Designing a nanobody against the flagellar biosynthesis repressor FlbT

The nanobody covers a surface of Acetobacteraceae FlbT made of several helices, their neighbouring loops and the C-terminal tail, where hydrophobic side chains lie among charged ones. Every structure and binding effect described here is computed rather than measured.

Target sequence: MAGLGIRLDANDRMIINGAGIHFLTSAQIRLTNQARFLFGRQLLPPEQANTPARRIYYALQTAYVGTSEERTSALSEARYYIEIFSKETTSETARELLSSALASAEQEDLYTALKLARRIIRHEDAVLGAAKKDLGV

Starting nanobody: EVQLVESGGGLVQTGGSLRLSCTASGSSHFYYIMGWYRQVPGTQYELVAGIYFGGPTVYEDSVKGRFTISRDNAKNTLYLQMNSLKPEDTGMYYCAGFSLIRGRVSWGQGTQVTVSS

Co-folded model of the target and the binder:
């Protein structure tokens, strides 16, 4: 069967073409044509956009699956947070990922930009984990 | 260059109170974690209290109920309210801030707290 099959669990969320969907029970769906969507663990809730990398992800998420009215502002926010992070970070690996994410976003390849932002989040989590251990928190 | 500057230390009698402050000078930095550490002479540094951006806090067991950590993000200032002070609380108190973007911890120079009998 042509198309993309997606399995969703109860309480999963999806955003597709600006529409938010909350699954009250589990579901299986098939997307029969191309769409800009994120679902489940791909979606960052707004209350979790509380770290530099997560703010970038959330801005890119909004640009990718939000309304057309939100896209320009969301891209501007992503650029702003990327530039701040790039300026201040001591990690060349993070700087290279940030540069690639911005380049992808500027070329309207927002899904690639999101994947790169996810890698920046993983870097951020590793740095935070080490710091929490060293600081005893 | 960012520098953390502590103030509010001093000499106080057992049972007294002090309020420590720590202010970031220079360029503004986002500190995801801030904390107070102390060193009693002849010992290693130990965490007294920590606070995350957004408010979650951590306290050493010996200070719970007596000390309160707080932060004012607008003023870029960290506080430690120390009540019911004991001679065992005597030591050099240091402010620390962790910048998630920079991946680094900044330390202050320390402020002396002395609790007399």
């Amino acid at each position: 069967m042509a198309g993309l099959g997606i399995r969703l669990d109860a309480n999963d969320r999806m955003i597709i073409n600006g529409a938010g969907i909350h699954f009250l029970t589990s579901a299986q769906i098939r997307l029969t044509n191309q769409a800009r969507f994120l679902f489940g663990r791909q979606l960052l809730p707004p209350e979790q956009a509380n770290t530099p990398a997560r703010r970038i992800y959330y801005a890119l998420q909004t640009a990718y699956v939000g309304t057309s009215e939100e896209r320009t502002s969301a891209l501007s926010e992503a650029r702003y947070y990327i530039e701040i992070f790039s300026k201040e970070t001591t990690s060349e690996t993070a700087r290279e990922l940030l540069s690639s994410a911005l380049a992808s976003a500027e070329q309207e390849d927002l899904y690639t930009a999101l994947k790169l932002a996810r890698r920046i989040i993983r870097h951020e989590d590793a740095v935070l984990g080490a710091a929490k251990k060293d600081l005893g928190v | 260059e960012v520098q953390l500057v502590e103030s509010g230390g001093g000499l106080v009698q057992t049972g007294g109170s002090l309020r420590l402050s720590c202010t970031a000078s220079g360029s503004s930095h986002f500190y995801y974690i801030m904390g107070w550490y102390r060193q009693v002479p002849g010992t290693q540094y130990e965490l007294v209290a920590g606070i995350y951006f957004g408010g979650p806090t951590v306290y050493e067991d010996s200070v719970k109920g007596r000390f309160t950590i707080s932060r004012d993000n607008a003023k870029n200032t960290l506080y430690l309210q120390m009540n019911s002070l004991k001679p065992e609380d005597t030591g050099m108190y240091y402010c620390a801030g962790f910048s998630l973007i920079r991946g680094r911890v900044s330390w202050g120079q320390g402020t002396q707290v002395t609790v007399s009998s």

Numbering is sequential along each chain, with no antibody scheme applied. Each mutant is made from, and compared with, the best design so far, called the parent. Edited residues belong to the binder, and the residues they touch belong to the target.

1. What follows from Y32S, I101T, R104K and V105I? In CDR1, Y32 rests on target T51 and L128. In CDR3, I101 sits among P52, F85, E88 and T89, R104 touches T90, and V105 touches L135. Result: The mutant is expected to reduce affinity, so the parent stays. T101 keeps most contacts and hydrogen-bonds to E88, and K104 and I105 keep their partners, but S32 only grazes L128. Lost hydrophobic contact may outweigh the new bond.

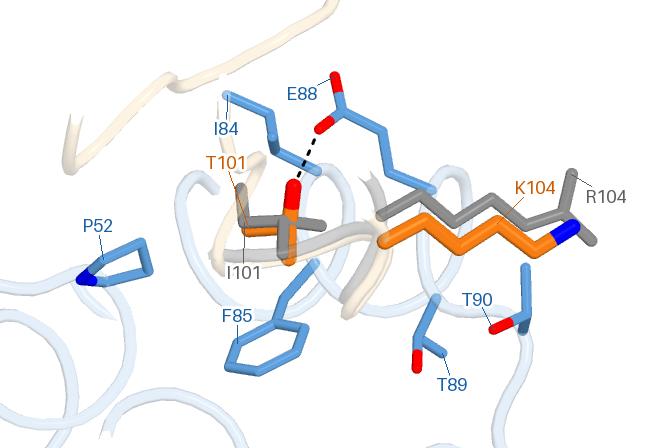
I101T and R104K near target P52, F85, E88 and T90, with old side chains gray, new ones orange and target residues blue. Here and below, any dashes link polar atoms that lie close in one sampled model; only those that persist from model to model count as bonds in the text.

2. How do Y52D, F98V, L100F and I101F fare? Y52 in CDR2 touches target K132 and V137, F98 spans V127, L128, A131 and L135, L100 meets T51, E124 and L128, and I101 lies against F85. Result: The calculation strongly disfavors them. D52 forms a salt bridge with K132 but loses V137, and V98 reaches only A131. Both new phenylalanines find contacts, yet binder R102 and R104 lose target T90, suggesting that the reshaped CDR3 sits less well.

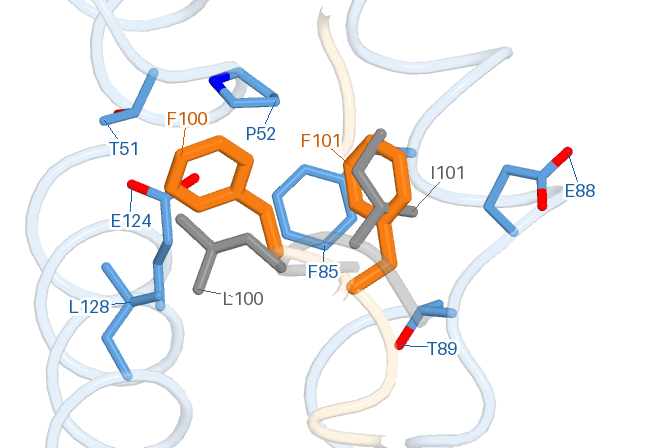
I101F and L100F with target P52, F85, E124 and L128.

3. What is the effect of Y52L, P56S, I101F and V105T? Y52 hydrogen-bonds to the target's V137 backbone, P56 has no steady partner, I101 touches P52 and F85, and V105 touches L135. Result: Predicted affinity is about unchanged, and the parent is kept. L52 retains only packing against V137, while F101 adds Y81 and I84 and keeps a backbone bond to T89. This patch appears to have room for a larger hydrophobic side chain.

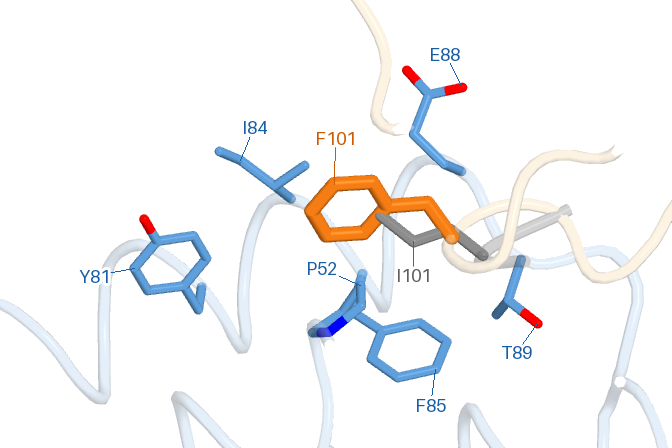
I101F with target P52, Y81, I84 and F85.

4. What happens with G50D, F53Y, G103S and R104K? Binder G50 has no steady contact, F53 brushes target N50 and R55, G103 grazes V127, and R104 rests on T90. Result: This mutant is expected to reduce affinity greatly. It has no reliable modelled position, so contacts cannot explain the loss. One possibility is that a charge in place of G50 disturbs the nanobody's own packing.

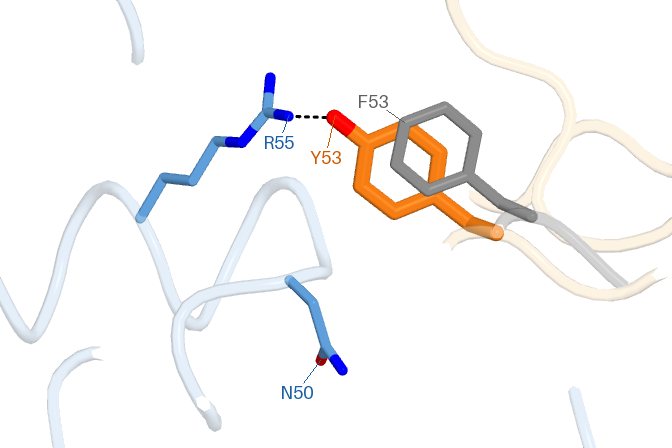
F53Y with target N50 and R55.

5. How does the design respond to H29I, Y32H, Y52L and R104K? H29 grazes target E88, Y32 covers T51 and L128, Y52 meets K132 and V137, and R104 touches T90. Result: The set is strongly disfavored by the calculation. I29, H32 and K104 lack steady partners, L52 holds only V137, and binder I101 loses its backbone bond to T89. New contacts with target N50, R55 and I84 suggest a shifted fit that does not repay these losses.

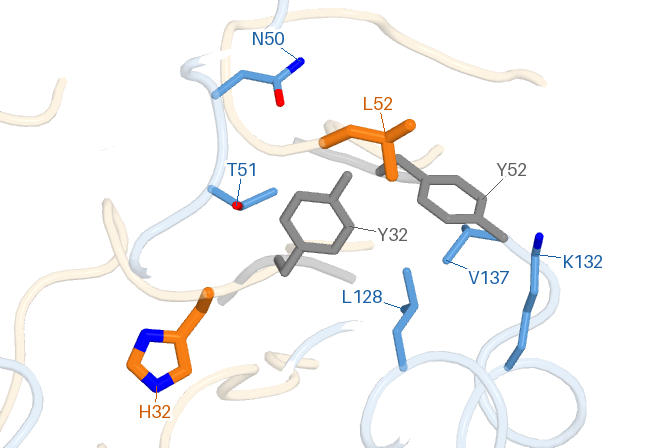
Y52L and Y32H with target T51, L128, K132 and V137.

6. What do F30L, Y52E, F98Y and R104T do? F30 has no steady partner, Y52 touches target K132 and V137, F98 lies along the C-terminal helix, and R104 meets T90. Result: The calculation finds little difference, and the parent remains. E52 forms a salt bridge with K132, Y98 keeps the helix contacts except L135, and T104 still touches T90. Extra packing by binder I33 and L47 may help offset the loss of I101's backbone bond.

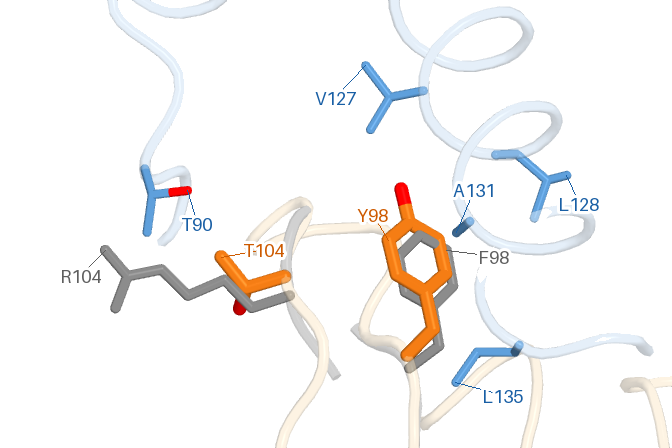
F98Y and R104T with target T90, V127, A131 and L135.

7. Where do Y31L, Y32N, R102I and R104K lead? Y31 has no steady contact, Y32 touches target T51 and L128, R102 forms a salt bridge with E88, and R104 meets T90. Result: Affinity is expected to stay about level, and the edits are not kept. N32 loses its partners and the salt bridge disappears, but I102 bonds to T90 through its backbone. The backbone at 102 therefore seems more important than the charge.

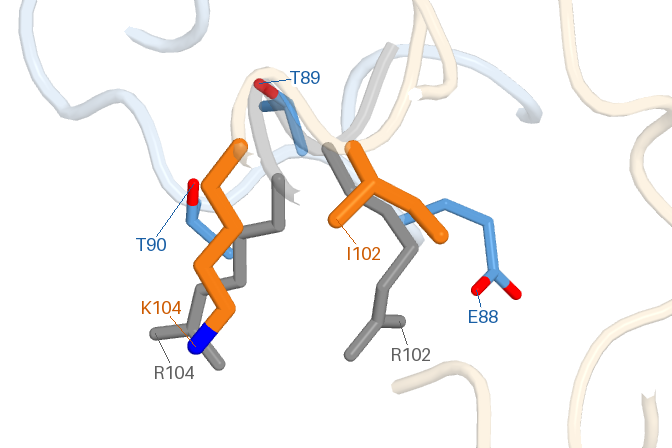
R102I and R104K with target E88, T89 and T90.

8. What comes of F30Y, Y32F, Y52W and F98S? F30 lacks a steady partner, while the other rings touch target T51 and L128 (Y32), K132 and V137 (Y52), and the helix around A131 (F98). Result: The edits are expected to reduce affinity sharply, and no dependable complex emerges. Serine may leave the hydrophobic helix face uncovered, or tryptophan may crowd the tail, but neither edit is isolated.

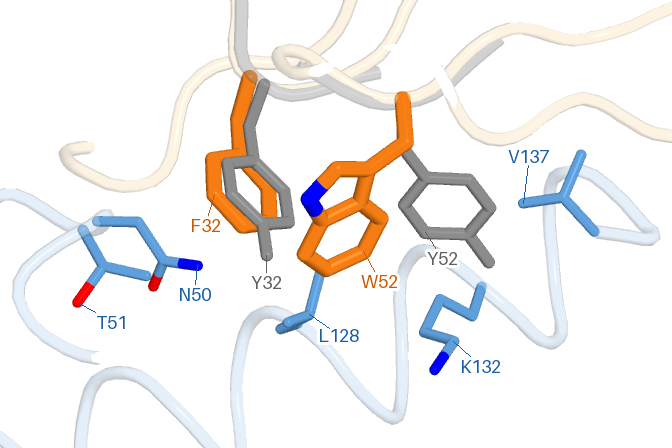
Y52W and Y32F overlaid on the parent's pose, with target T51, L128, K132 and V137.

9. How do I33Q, L100R, I101S and R102L compare with the parent? I33 touches target L135 and V137, L100 meets T51, E124 and L128, I101 lies against P52 and F85, and R102 pairs with E88. Result: They are heavily disfavored by the calculation, which cannot place the binder with confidence. Turning hydrophobic interface residues polar or charged is a plausible cause.

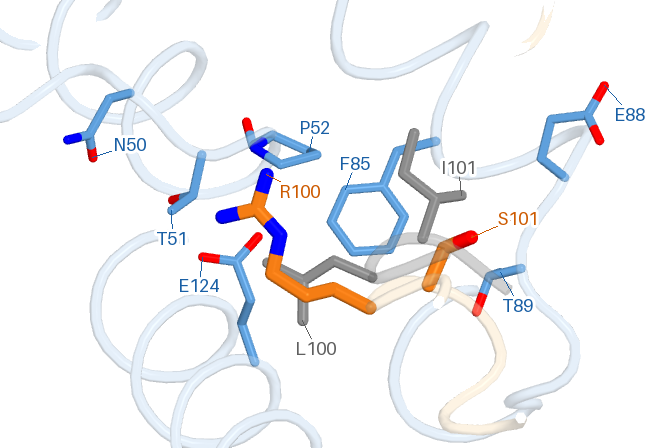
I101S and L100R overlaid on the parent's pose, with target T51, P52, F85 and E124.

10. What follows from Y31L, F98H, R102L and G103E? Y31 has no steady partner, F98 covers the target helix around A131, R102 pairs with E88, and G103 grazes V127. Result: The mutant is favored by the calculation and becomes the parent. E103 hydrogen-bonds to H123 and lies against V127, while L102 rests on E88 and keeps the backbone bond to T90. H98 touches only A131, but binder F30 gains R55 and I33 gains L128. The added contacts may outweigh those given up, though no single edit can be credited.

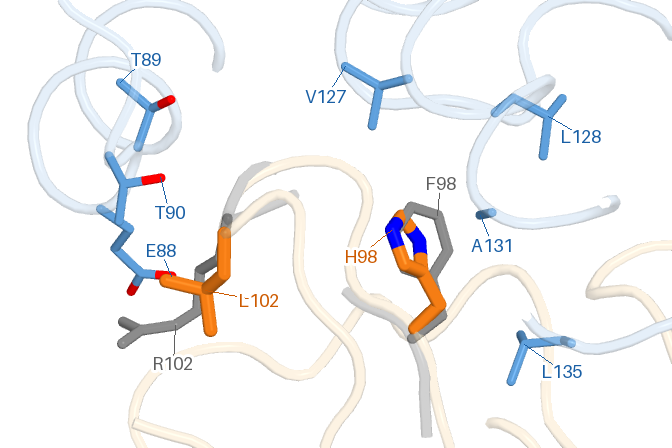
F98H and R102L with target E88, T90, V127 and A131.

11. What is the effect of H29S, G54D, V58K and V105T? In this parent H29, G54 and V58 have no steady contacts, and V105 touches target L135. Result: The edits are expected to enhance affinity, and all are carried forward. S29 hydrogen-bonds to E88, D54 to N50, and K58 to the G136 backbone while lying against V137. T105 only grazes L135. Giving idle positions polar partners probably extends the interface at little cost.

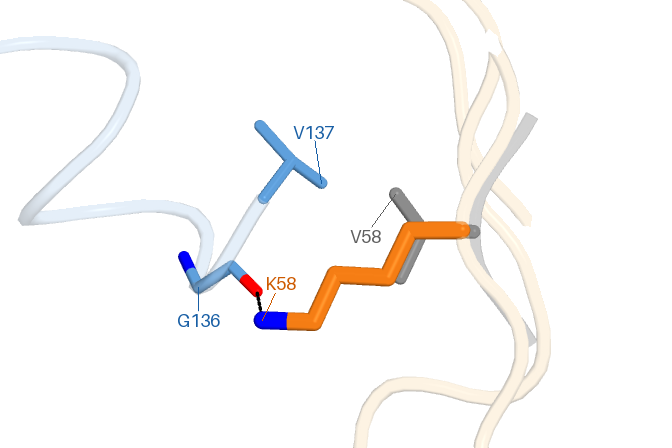
V58K with target G136 and V137.

12. How do F30N, Y52M, K58F and I101N fare? F30 now covers target T51, P52 and R55, Y52 touches K132 and V137, K58 holds the tail, and I101 meets P52 and F85. Result: The calculation strongly disfavors this mutant and gives no trustworthy arrangement. Asparagines at 30 and 101 may strip hydrophobic cover from target P52, and phenylalanine cannot supply lysine's side-chain hydrogen bond.

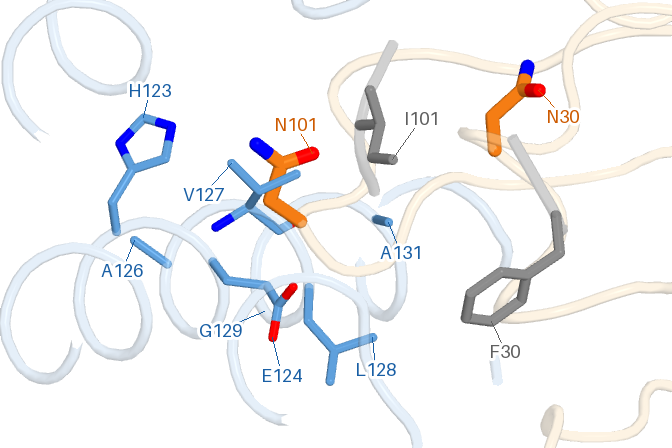
I101N and F30N overlaid on the parent's pose, with target H123, E124, V127 and L128.

13. What happens with S27K, S28R, K58N and E103D? Both serines hydrogen-bond to target E88, K58 to the G136 backbone, and E103 to H123. Result: These edits are expected to reduce affinity markedly. K27 and R28 only brush E88 despite their complementary charge, N58 scarcely reaches the tail, and D103 keeps V127 but loses H123. Side-chain length and geometry seem to matter more here than charge alone.

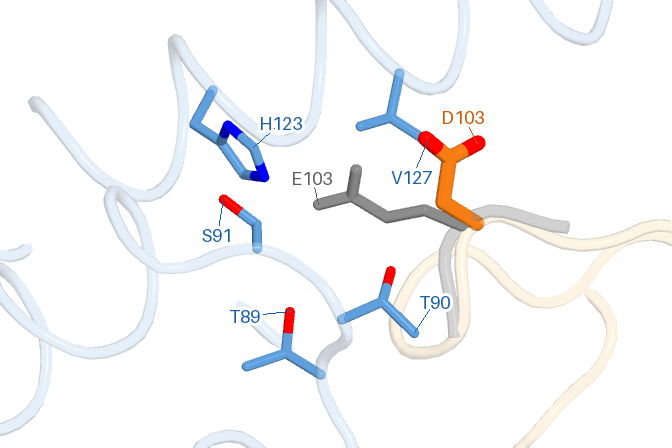
E103D with target T90, H123 and V127.

14. What do S28Y, F30Q, Y52D and H98M do? S28 bonds to target E88, F30 covers T51, P52 and R55, Y52 touches K132 and V137, and H98 meets A131. Result: The combination is strongly disfavored by the calculation. Y28 lies against I84 and E88, and M98 widens the helix contact. However, Q30 only bonds to R55, D52 only pairs with K132, and binder K58 releases the tail. Losses around target P52 and V137 probably outweigh the gains.

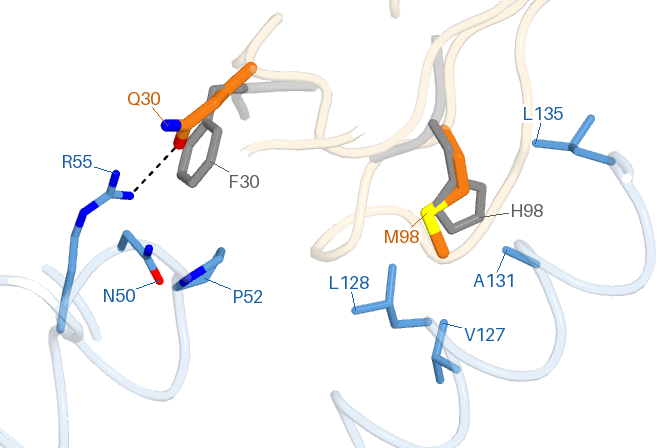
H98M and F30Q with target P52, R55, V127 and A131.

15. Where do S27A, I33S, L100F and I101V lead? S27 bonds to target E88, I33 spans the surface from L128 to V137, and L100 and I101 both touch P52. Result: The mutant is expected to reduce affinity greatly, and its placement is uncertain. Shrinking I33 may remove central packing, but there are no dependable contacts to confirm this.

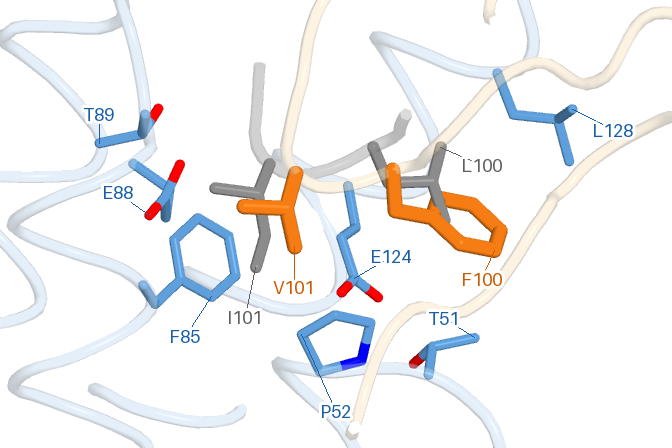
I101V and L100F with target P52, F85, E124 and L128.

16. How does the design respond to S27W, S29P, D54L and L100V? The serines bond to target E88, D54 bonds to N50, and L100 touches T51, P52, E124 and L128. Result: The calculation disfavors these edits by a wide margin and settles on no convincing complex. The replacements probably forfeit the polar bonds, and proline may also distort CDR1.

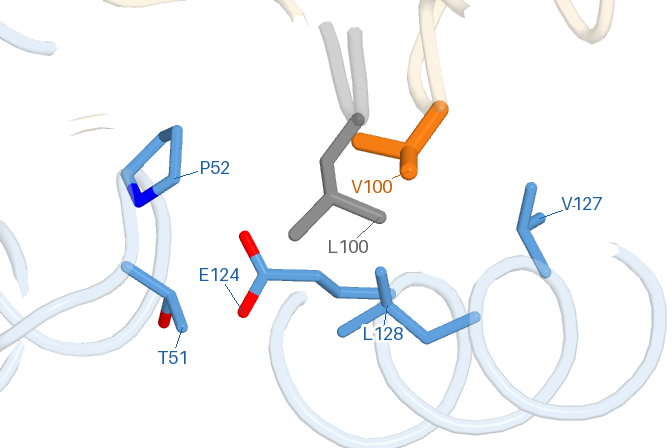
L100V with target T51, P52, E124 and L128.

17. What comes of S28K, Y32K, F53N and E103G? S28 bonds to target E88, Y32 touches T51 and L128, F53 rests on N50, and E103 bonds to H123. Result: Predicted affinity hardly moves, and the parent stays. K28 and N53 lack steady partners, K32 keeps L128, and G103 loses H123. A backbone-to-backbone bond from binder L102 to T90, and packing of T105 and W107 against target L135, may compensate.

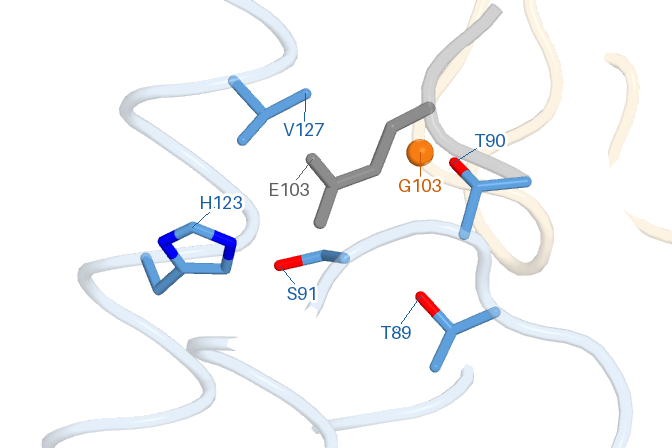
E103G with target T90, H123 and V127.

18. What is the effect of S27R, K58Y, L100M and L102H? S27 and L102 contact target E88, K58 holds G136 and V137, and L100 lies between P52 and L128. Result: The edits are expected to reduce affinity substantially. M100 keeps the same partners and H102 hydrogen-bonds to E88. R27 forms a salt bridge with E88 but approaches the positive K87, while Y58 loses the tail. That repulsion and the lost tail contact are plausible causes.

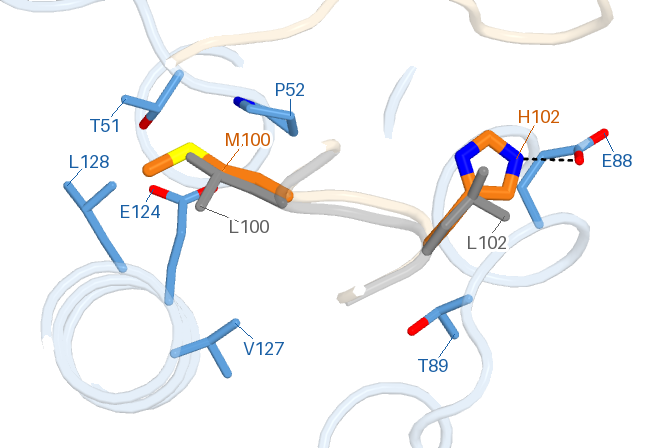
L100M and L102H with target P52, E88, E124 and L128.

The best design overall is mutant 11, which carries H29S, Y31L, G54D, V58K, F98H, R102L, G103E and V105T.

Final nanobody: EVQLVESGGGLVQTGGSLRLSCTASGSSSFLYIMGWYRQVPGTQYELVAGIYFDGPTKYEDSVKGRFTISRDNAKNTLYLQMNSLKPEDTGMYYCAGHSLILERTSWGQGTQVTVSS

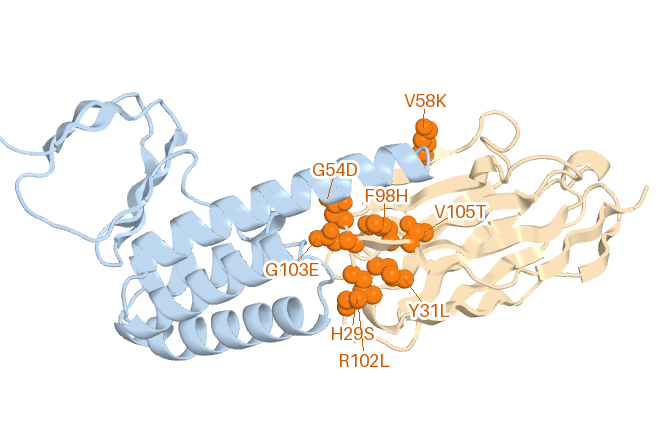
The final complex, with the target pale blue, the binder pale orange and side chains that differ from the start as orange spheres.

Against FlbT, the predictions favor a hydrophobic centre. Binder I33 lies on the target's C-terminal helix and tail, L100 between P52 and L128, I101 against P52 and F85, and F30 over T51, P52 and R55. Phenylalanine can be accommodated at 101, and the backbone at 101 and 102 bonds to target T89 and T90. Binder Y52 and framework residues Y37 and L47 enclose the target's end around L135 and V137.

Around this centre, the predictions favor polar side chains of suitable reach: serines at 27 to 29 for target E88, aspartate at 54 for N50, lysine at 58 for the G136 backbone, and glutamate at 103 for H123, although mutant 17 suggests that the last can be spared. Position 102 needs no positive charge, and histidine can serve at 98.

The calculation disfavors mutants that make binder I33, L100 or I101 polar, put bulky residues at 27, or lose the hold of K58 on the tail. Because the edits always come in groups, these preferences are inferences from combinations.